The binder covers a mostly helical face of SdhE, an FAD assembly factor from Alphaproteobacteria, along with an adjoining loop. It is a surface rich in arginine and lysine, with exposed tyrosines among them. The binder is an antibody Fv, and its structures and binding outcomes here are all model outputs rather than measurements.

Target: MTGDAELETRRKRLLYRSVYRGNKENDILLGQFARAHIAEFGIAELDQYERLLDTGDNEIFDWITGKVEVPTEADTPVLRKLLAFRVRF

Starting Fv: VH: EVQLVESGAEVKKPGSSVKVSCMASGGTFRDLHISWVRQAPGQGLEWMGGIILYLDLTNYAQKFQGRVTITADASTSTVYMELSSLRSEDTAVYYCAREVEDSSTGSYGRGLSVWGQGTTVTVSS VL: QSALTQPASLSGSPGQSITISCSGSSSNIGLYDKVSWYQQHPGKAPKLIIYDVSKRPSGVSDRLSGSKSGTTASLTISGLQAEDEADYYCSSVDEDFRIVFGGGTKLTVL

Computed backbone of the complex, before any changes:
Amino acid sequence: MTGDAELETRRKRLLYRSVYRGNKENDILLGQFARAHIAEFGIAELDQYERLLDTGDNEIFDWITGKVEVPTEADTPVLRKLLAFRVRF
Amino acid sequence: EVQLVESGAEVKKPGSSVKVSCMASGGTFRDLHISWVRQAPGQGLEWMGGIILYLDLTNYAQKFQGRVTITADASTSTVYMELSSLRSEDTAVYYCAREVEDSSTGSYGRGLSVWGQGTTVTVSS
Amino acid sequence: QSALTQPASLSGSPGQSITISCSGSSSNIGLYDKVSWYQQHPGKAPKLIIYDVSKRPSGVSDRLSGSKSGTTASLTISGLQAEDEADYYCSSVDEDFRIVFGGGTKLTVL
Repeated sequence: MTGDAELETRRKRLLYRSVYRGNKENDILLGQFARAHIAEFGIAELDQYERLLDTGDNEIFDWITGKVEVPTEADTPVLRKLLAFRVRF
Repeated sequence: EVQLVESGAEVKKPGSSVKVSCMASGGTFRDLHISWVRQAPGQGLEWMGGIILYLDLTNYAQKFQGRVTITADASTSTVYMELSSLRSEDTAVYYCAREVEDSSTGSYGRGLSVWGQGTTVTVSS
Repeated sequence: QSALTQPASLSGSPGQSITISCSGSSSNIGLYDKVSWYQQHPGKAPKLIIYDVSKRPSGVSDRLSGSKSGTTASLTISGLQAEDEADYYCSSVDEDFRIVFGGGTKLTVL
């Protein structure tokens, strides 16, 4: 498997992980976000996004709504893109 | 209630292509997740690929990568599966099927709840 | 070769309970709770009988139940009836989000 093929496999895997969330609203939000952005992610951004997807749905939702401040260790460029993203329901 | 109606039987020569259609009715087309599954005579079920329509996101079984293409036309509420470079071992019944829908969690790989009637494709010289 | 292993055939008598196994790996059945089961009578399209490991679609008898432990899923049919004589397939999702099927089990009711 070439490095480009390996990267594309990882992008596709993370894209599908974006629609395997704990509720349909998060499926739509993360699915649309990933579809819009994941093709441009390099290794560093994919690492950031994968760590984000390891985060619980309630935590992500609390950050998006501003209910809870983002802790320093989770405050990445990819998360900032997600917080700015407009979803169509 | 979603219903899936497939195109009619096909007889094809080796090396040609076939394009099977799957028309959906009774629901919201963009909300559907459609898979294509085939079954050779006397054999088991074999997943070929699928599409998540609201994302226009396709995935294919490794065995069919490069030979199968799944597309959709929202204006006719139809999903297509095209299989190229046909061989005699591609003789099978080809089903389209939609994912189960409920409001709880992720909607891919949960189960194929509604099936088309199947399209027989015969590949012979 | 199927990614999921099922016994090729099983038989049981009316009124008995029978369990069909579906053995996978940590990269499919062991990865997410996405296991489905299908019943297929001759000449018919498959029918979904279990999804999400243990859920029954509307209209499916409560005699059918699903479970999994580790990398093995199970379908149990209690109170066997003649109509249960069919082919049964398990299915799961692998780590590349491809759907995989078991090889199928022919259930005979004697």

Numbering runs sequentially along each chain. Binder residues are labelled VH or VL, and unlabelled residues belong to the target. Each mutant is built on, and compared with, the best design so far, called the working design.

## Mutant 1: VH 101 and VL 97

VH Glu101 to Tyr replaces a salt bridge partner of Lys24. VL Phe97 to Lys replaces a CDR-L3 ring lying against Arg13, Tyr16, Arg17 and Tyr20. Predicted affinity is about unchanged, so the starting Fv remains the working design. The new tyrosine only grazes Lys24, and the lysine keeps just Tyr16. Fresh contacts, VH His33 with Tyr20 and VH Ile52 with Val19, may offset the losses.

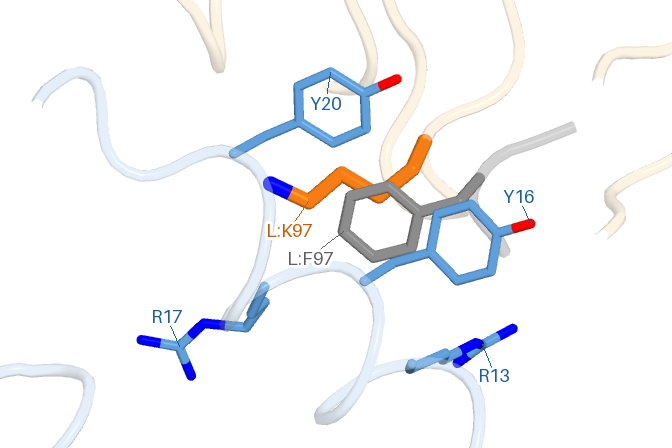
VL Phe97 to Lys near Arg13, Tyr16, Arg17 and Tyr20, with the old side chain gray, the new one orange and target residues blue. Each close-up shows one of several predicted models, with close polar atoms joined by dashes; the text follows the consensus of the predictions, so the two can differ.

## Mutant 2: VH 109 and VL 97

VH Gly109, which brushes Tyr20, goes to Tyr, and VL Phe97, beside Tyr16 and its neighbours, goes to Met. Predicted affinity falls sharply, and the Fv cannot be placed reliably. Since VL 97 has already tolerated losing its ring, I suspect the added bulk in CDR-H3, though the pair cannot be separated.

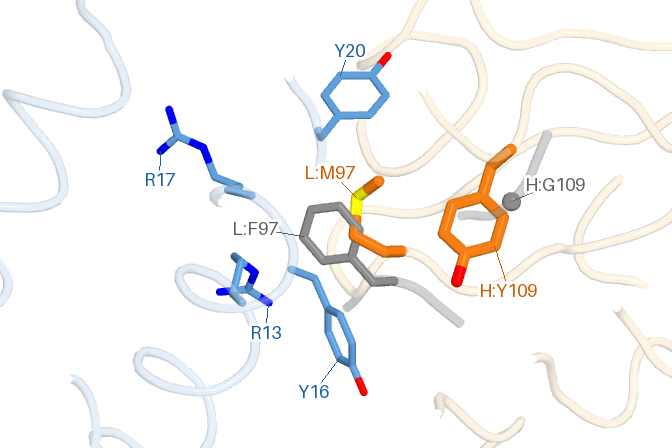
VL Phe97 to Met and VH Gly109 to Tyr, with Arg13, Tyr16, Arg17 and Tyr20.

## Mutant 3: VH 57 and VL 34

VH Leu57 to Ile alters a CDR-H2 contact with Leu15 and Tyr16, while VL Lys34 to Arg alters one with Tyr20. This is a poorer predicted binder, with an uncertain binding mode. Both edits look conservative, but isoleucine branches nearer the backbone and arginine has a broader tip, so either might fit less well.

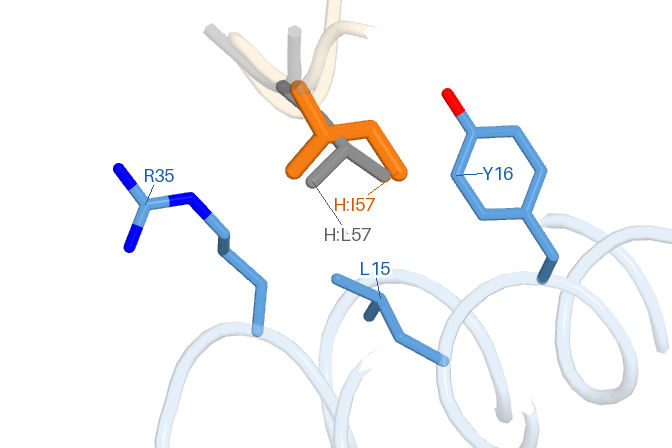
VH Leu57 to Ile, with Leu15, Tyr16 and Arg35.

## Mutant 4: VH 57 and VH 59

Here the edits are VH Leu57 to Glu, over Leu15 and Tyr16, and VH Asn59 to Leu, where the amide hydrogen bonds to Lys12 and touches Tyr16. The pair is predicted to destabilize the complex. No dependable geometry emerges, but it plausibly puts charge on a hydrophobic spot while removing a hydrogen bond next door.

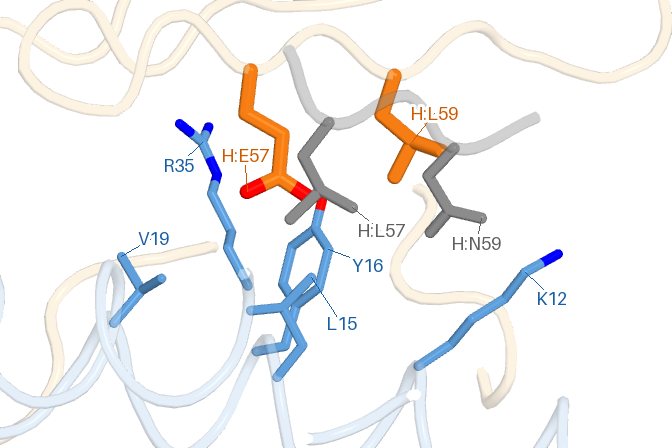
VH Leu57 to Glu and VH Asn59 to Leu, with Lys12, Leu15, Tyr16, Val19 and Arg35.

## Mutant 5: VH 52 and VH 57

VH Ile52 to Ala and VH Leu57 to Gln both change residues resting on Tyr16, the latter also on Leu15. Predicted affinity falls steeply, and the arrangement of the complex is unresolved. Shrinking one side chain and making the other polar probably strips hydrophobic cover from Tyr16.

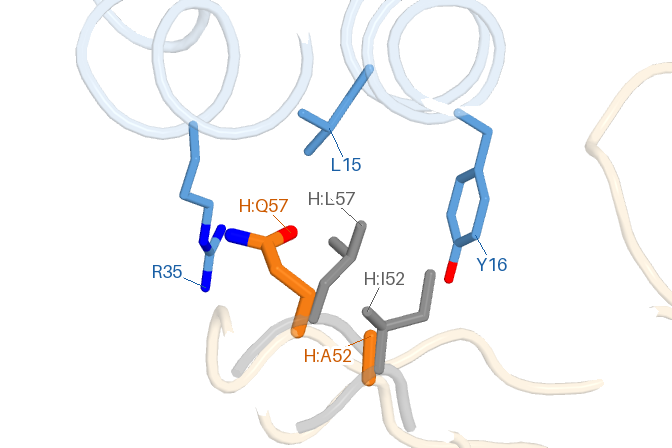
VH Leu57 to Gln and VH Ile52 to Ala, laid onto the earlier pose, with Leu15, Tyr16 and Arg35.

## Mutant 6: VH 106

VH Gly106 in CDR-H3 hydrogen bonds to Asp27 through its backbone, and the sole edit takes it to Thr. Predicted affinity holds roughly steady, and the edit is not kept. Threonine retains that bond, adds a side-chain bond to Asp27 and touches Lys24. However, the VH Glu101 salt bridge goes, as does packing against Tyr16 by VH Ile52 and against Arg13 by VL Phe97. The gains and losses seem to cancel.

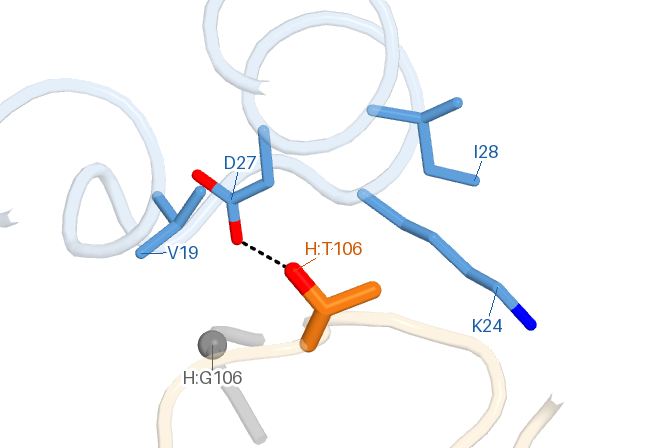
VH Gly106 to Thr, with the old binder laid onto the new pose, near Val19, Lys24, Asp27 and Ile28.

## Mutant 7: VH 57 and VL 32

VH Leu57 to Ile, at Leu15 and Tyr16, now comes with VL Tyr32 to Gly, which removes a ring touching Tyr20. The result is a poorer predicted binder whose placement is unclear. The lost ring could matter, but isoleucine is shared with mutant 3 and is also a suspect.

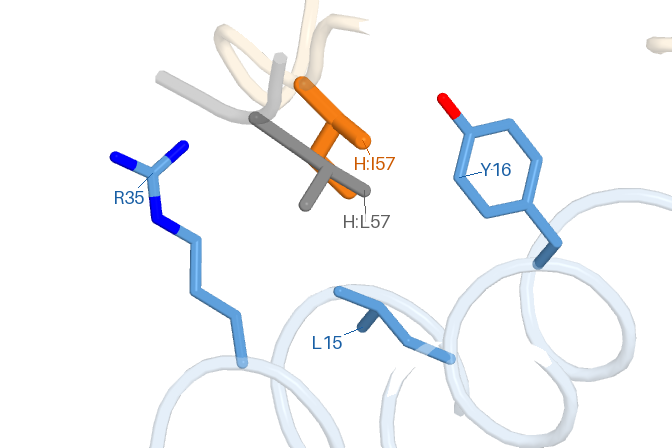
VH Leu57 to Ile beside Leu15, Tyr16 and Arg35.

## Mutant 8: VH 103 and VL 96

VH Ser103, in marginal contact with Lys24, goes to Gly. VL Asp96, salt bridged to Arg13, goes to Val. Predicted affinity rises, and this becomes the working design. The glycine has no steady contact, while the valine nestles against Thr9 and Lys12. VL Glu95 takes over the Arg13 bridge, VH Asp31 replaces VH Glu101 at Lys24, and VH Leu57 reaches Arg35. Valine may suit the nonpolar parts of threonine and lysine while a neighbour handles the charge, although the glycine could contribute too.

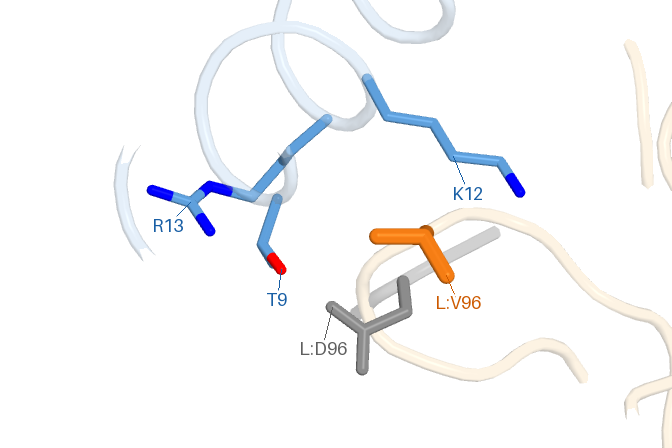
VL Asp96 to Val, with Thr9, Lys12 and Arg13.

## Mutant 9: VH 107 and VL 97

VH Ser107 to Trp enlarges a residue touching Tyr20, and VL Phe97 to Tyr adds a hydroxyl to the ring against Tyr16 and Arg17. Together they are predicted to destabilize the complex severely, leaving no trustworthy pose. Crowding near Tyr20 would echo mutant 2, but both mutants also alter VL 97.

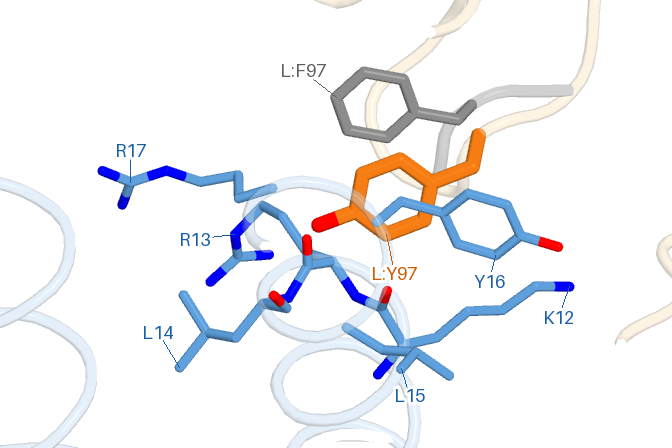
VL Phe97 to Tyr, laid onto the earlier pose, with Lys12 through Arg17.

## Mutant 10: VH 104 and VL 96

VH Ser104, which skims Gly22, Asn23 and Lys24, goes to His, and VL Val96, against Thr9 and Lys12, goes to Glu. Predicted affinity falls. Neither new residue holds a steady contact, and VH Ile52 leaves Tyr16 while VH Leu57 leaves Arg35. With mutant 8, this suggests that VL 96 prefers a small hydrophobe to an acid, despite the positive charges nearby.

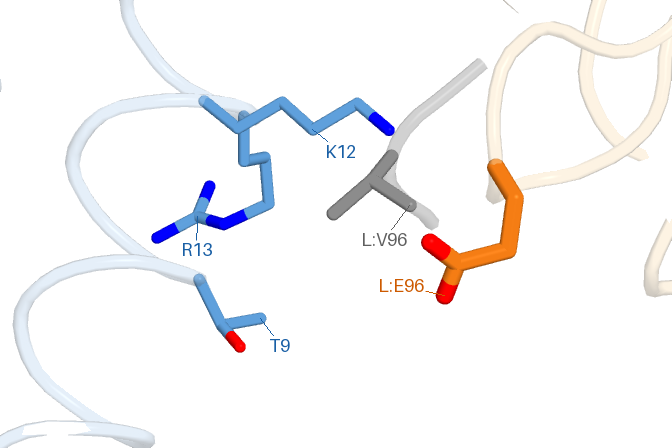
VL Val96 to Glu, with Thr9, Lys12 and Arg13.

## Mutant 11: VH 59 and VH 105

VH Asn59 to Ile replaces the amide that bonds to Lys12 and touches Tyr16. VH Thr105 to Ser trims a residue lying on Gly22. This is a much poorer predicted binder, with no settled orientation. As in mutant 4, a hydrophobe at VH 59 cannot make the Lys12 hydrogen bond, which may be part of the cost.

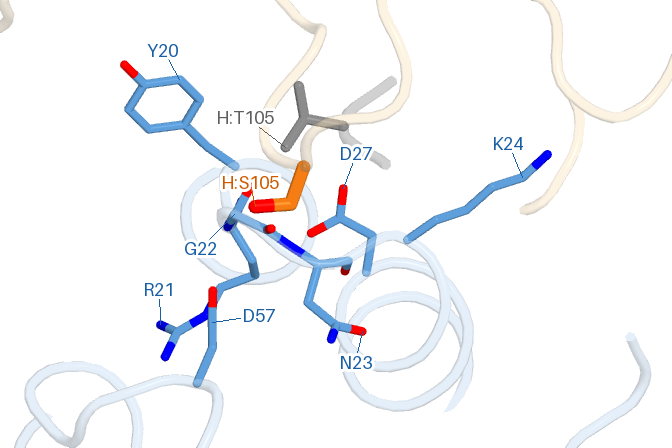
VH Thr105 to Ser, laid onto the earlier pose, with Tyr20 through Lys24 and Asp27.

## Mutant 12: VH 57

The only edit is VH Leu57 to Phe, at a position now touching Leu15, Tyr16 and Arg35. Predicted affinity rises substantially, and the edit joins the working design. The ring keeps those partners and adds Lys12. Nearby, VH His33 bonds to Tyr20 and VH Ile52 meets Val19, although the VH Asp31 bridge to Lys24 and some CDR-H3 packing are lost. A flat, wider hydrophobe probably fills the space between the target's side chains better than leucine.

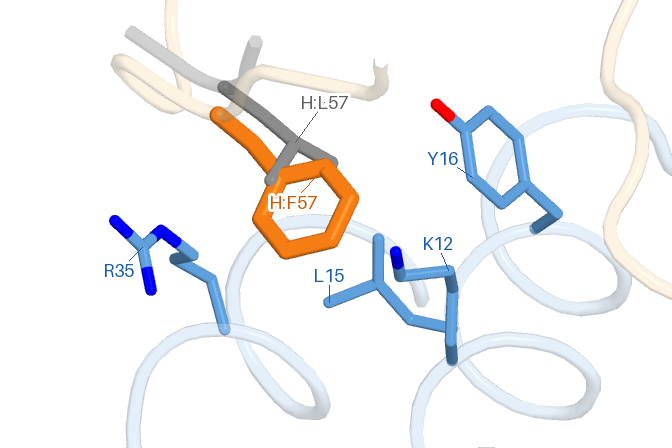
VH Leu57 to Phe, with Lys12, Leu15, Tyr16 and Arg35.

## Mutant 13: VH 54 and VH 56

VH Tyr54, which lies against Ile28 and Gln32 and bonds to the Asp27 backbone, goes to Ser. VH Asp56, whose backbone bonds to Arg35, goes to Glu. Predicted affinity falls a long way, and the docking is uncertain. Serine may be too short to reach the helix, or glutamate may reshape the CDR-H2 turn.

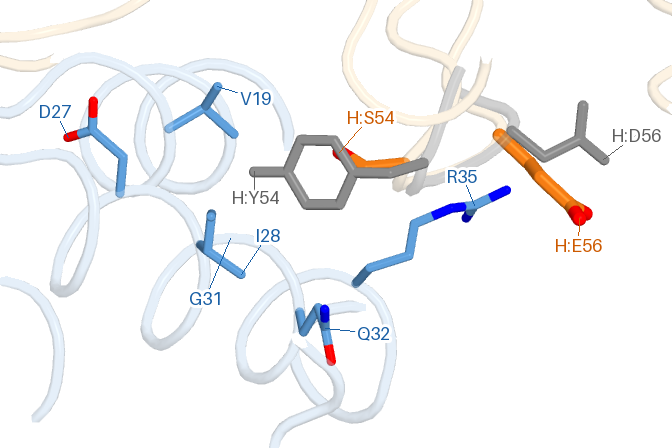
VH Tyr54 to Ser and VH Asp56 to Glu, laid onto the earlier pose, with Asp27, Ile28, Gly31, Gln32 and Arg35.

## Mutant 14: VH 54 and VH 108

VH Tyr54 to Asp removes the ring beside Asp27, Ile28 and Gln32. VH Tyr108 to Lys replaces one that by now only brushes Tyr20 and Asp27. The pair is predicted to stabilize the complex, and both edits are carried forward. The aspartate hydrogen bonds to Gln32, the lysine lies along Tyr20, and VH Thr105 gains a backbone-to-backbone bond with Lys24. Either edit could be responsible, but the ring at VH 54 appears dispensable, so its loss alone is unlikely to explain mutant 13.

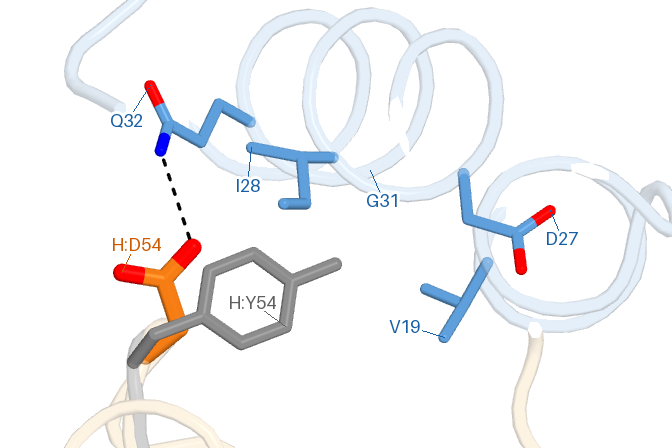
VH Tyr54 to Asp, with Val19, Asp27, Ile28, Gly31 and Gln32.

## Mutant 15: VH 55 and VH 57

VH Leu55, which covers Gly31, Gln32 and Arg35 and bonds to Arg35 through its backbone, goes to Ser. VH Phe57, among Lys12, Leu15, Tyr16 and Arg35, goes to Trp. This is a far poorer predicted binder. Serine touches only Arg35, and tryptophan only Leu15 and Tyr16. The bond to Gln32 and the CDR-H2 backbone bonds to Arg35 disappear. The loop probably loosens because of lost leucine packing, an oversized ring, or both.

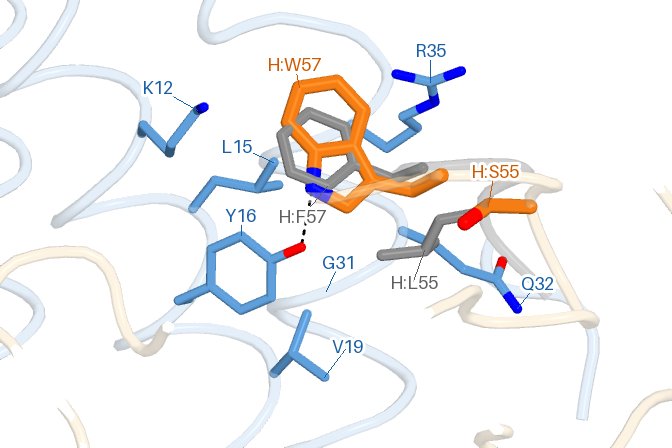
VH Phe57 to Trp and VH Leu55 to Ser, with Lys12, Leu15, Tyr16, Gly31, Gln32 and Arg35.

## The final design and what SdhE favors

Mutant 14 is the best overall, a far better predicted binder than the start, with a confidently modelled interface. It carries VH Tyr54 to Asp, VH Leu57 to Phe, VH Ser103 to Gly, VH Tyr108 to Lys and VL Asp96 to Val.

Final Fv: VH: EVQLVESGAEVKKPGSSVKVSCMASGGTFRDLHISWVRQAPGQGLEWMGGIILDLDFTNYAQKFQGRVTITADASTSTVYMELSSLRSEDTAVYYCAREVEDGSTGSKGRGLSVWGQGTTVTVSS VL: QSALTQPASLSGSPGQSITISCSGSSSNIGLYDKVSWYQQHPGKAPKLIIYDVSKRPSGVSDRLSGSKSGTTASLTISGLQAEDEADYYCSSVDEVFRIVFGGGTKLTVL

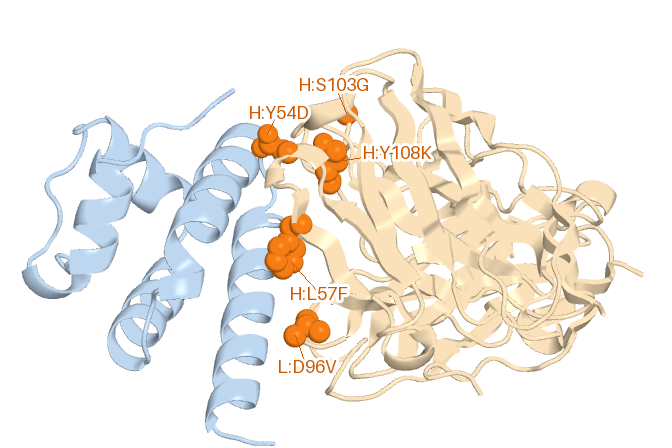
The whole final complex, with the target pale blue, the binder pale orange and side chains that differ from the start as orange spheres.

The predictions favor hydrophobic cover around Leu15 and Tyr16, supplied largely by CDR-H2. Phenylalanine at VH 57 is the only gain traced to a single edit; the remaining preferences come from paired edits. Keep a branched hydrophobe at VH 52, leucine at VH 55 over Gly31, and the loop's backbone bonds to Arg35. Around these, the predictions favor asparagine at VH 59 for Lys12, aspartate at VH 54 for Gln32, and valine at VL 96.

Tyr20 is the other hub, meeting hydrogen-bonding side chains from VH His33, VH Glu99 and VH Arg110, with VH Lys108 and VL Phe97 alongside. Small residues at VH 107 and VH 109 look safer than large rings. Also avoid polar residues at VH 57, hydrophobes at VH 59, and acids at VL 96 chosen simply because this face is basic.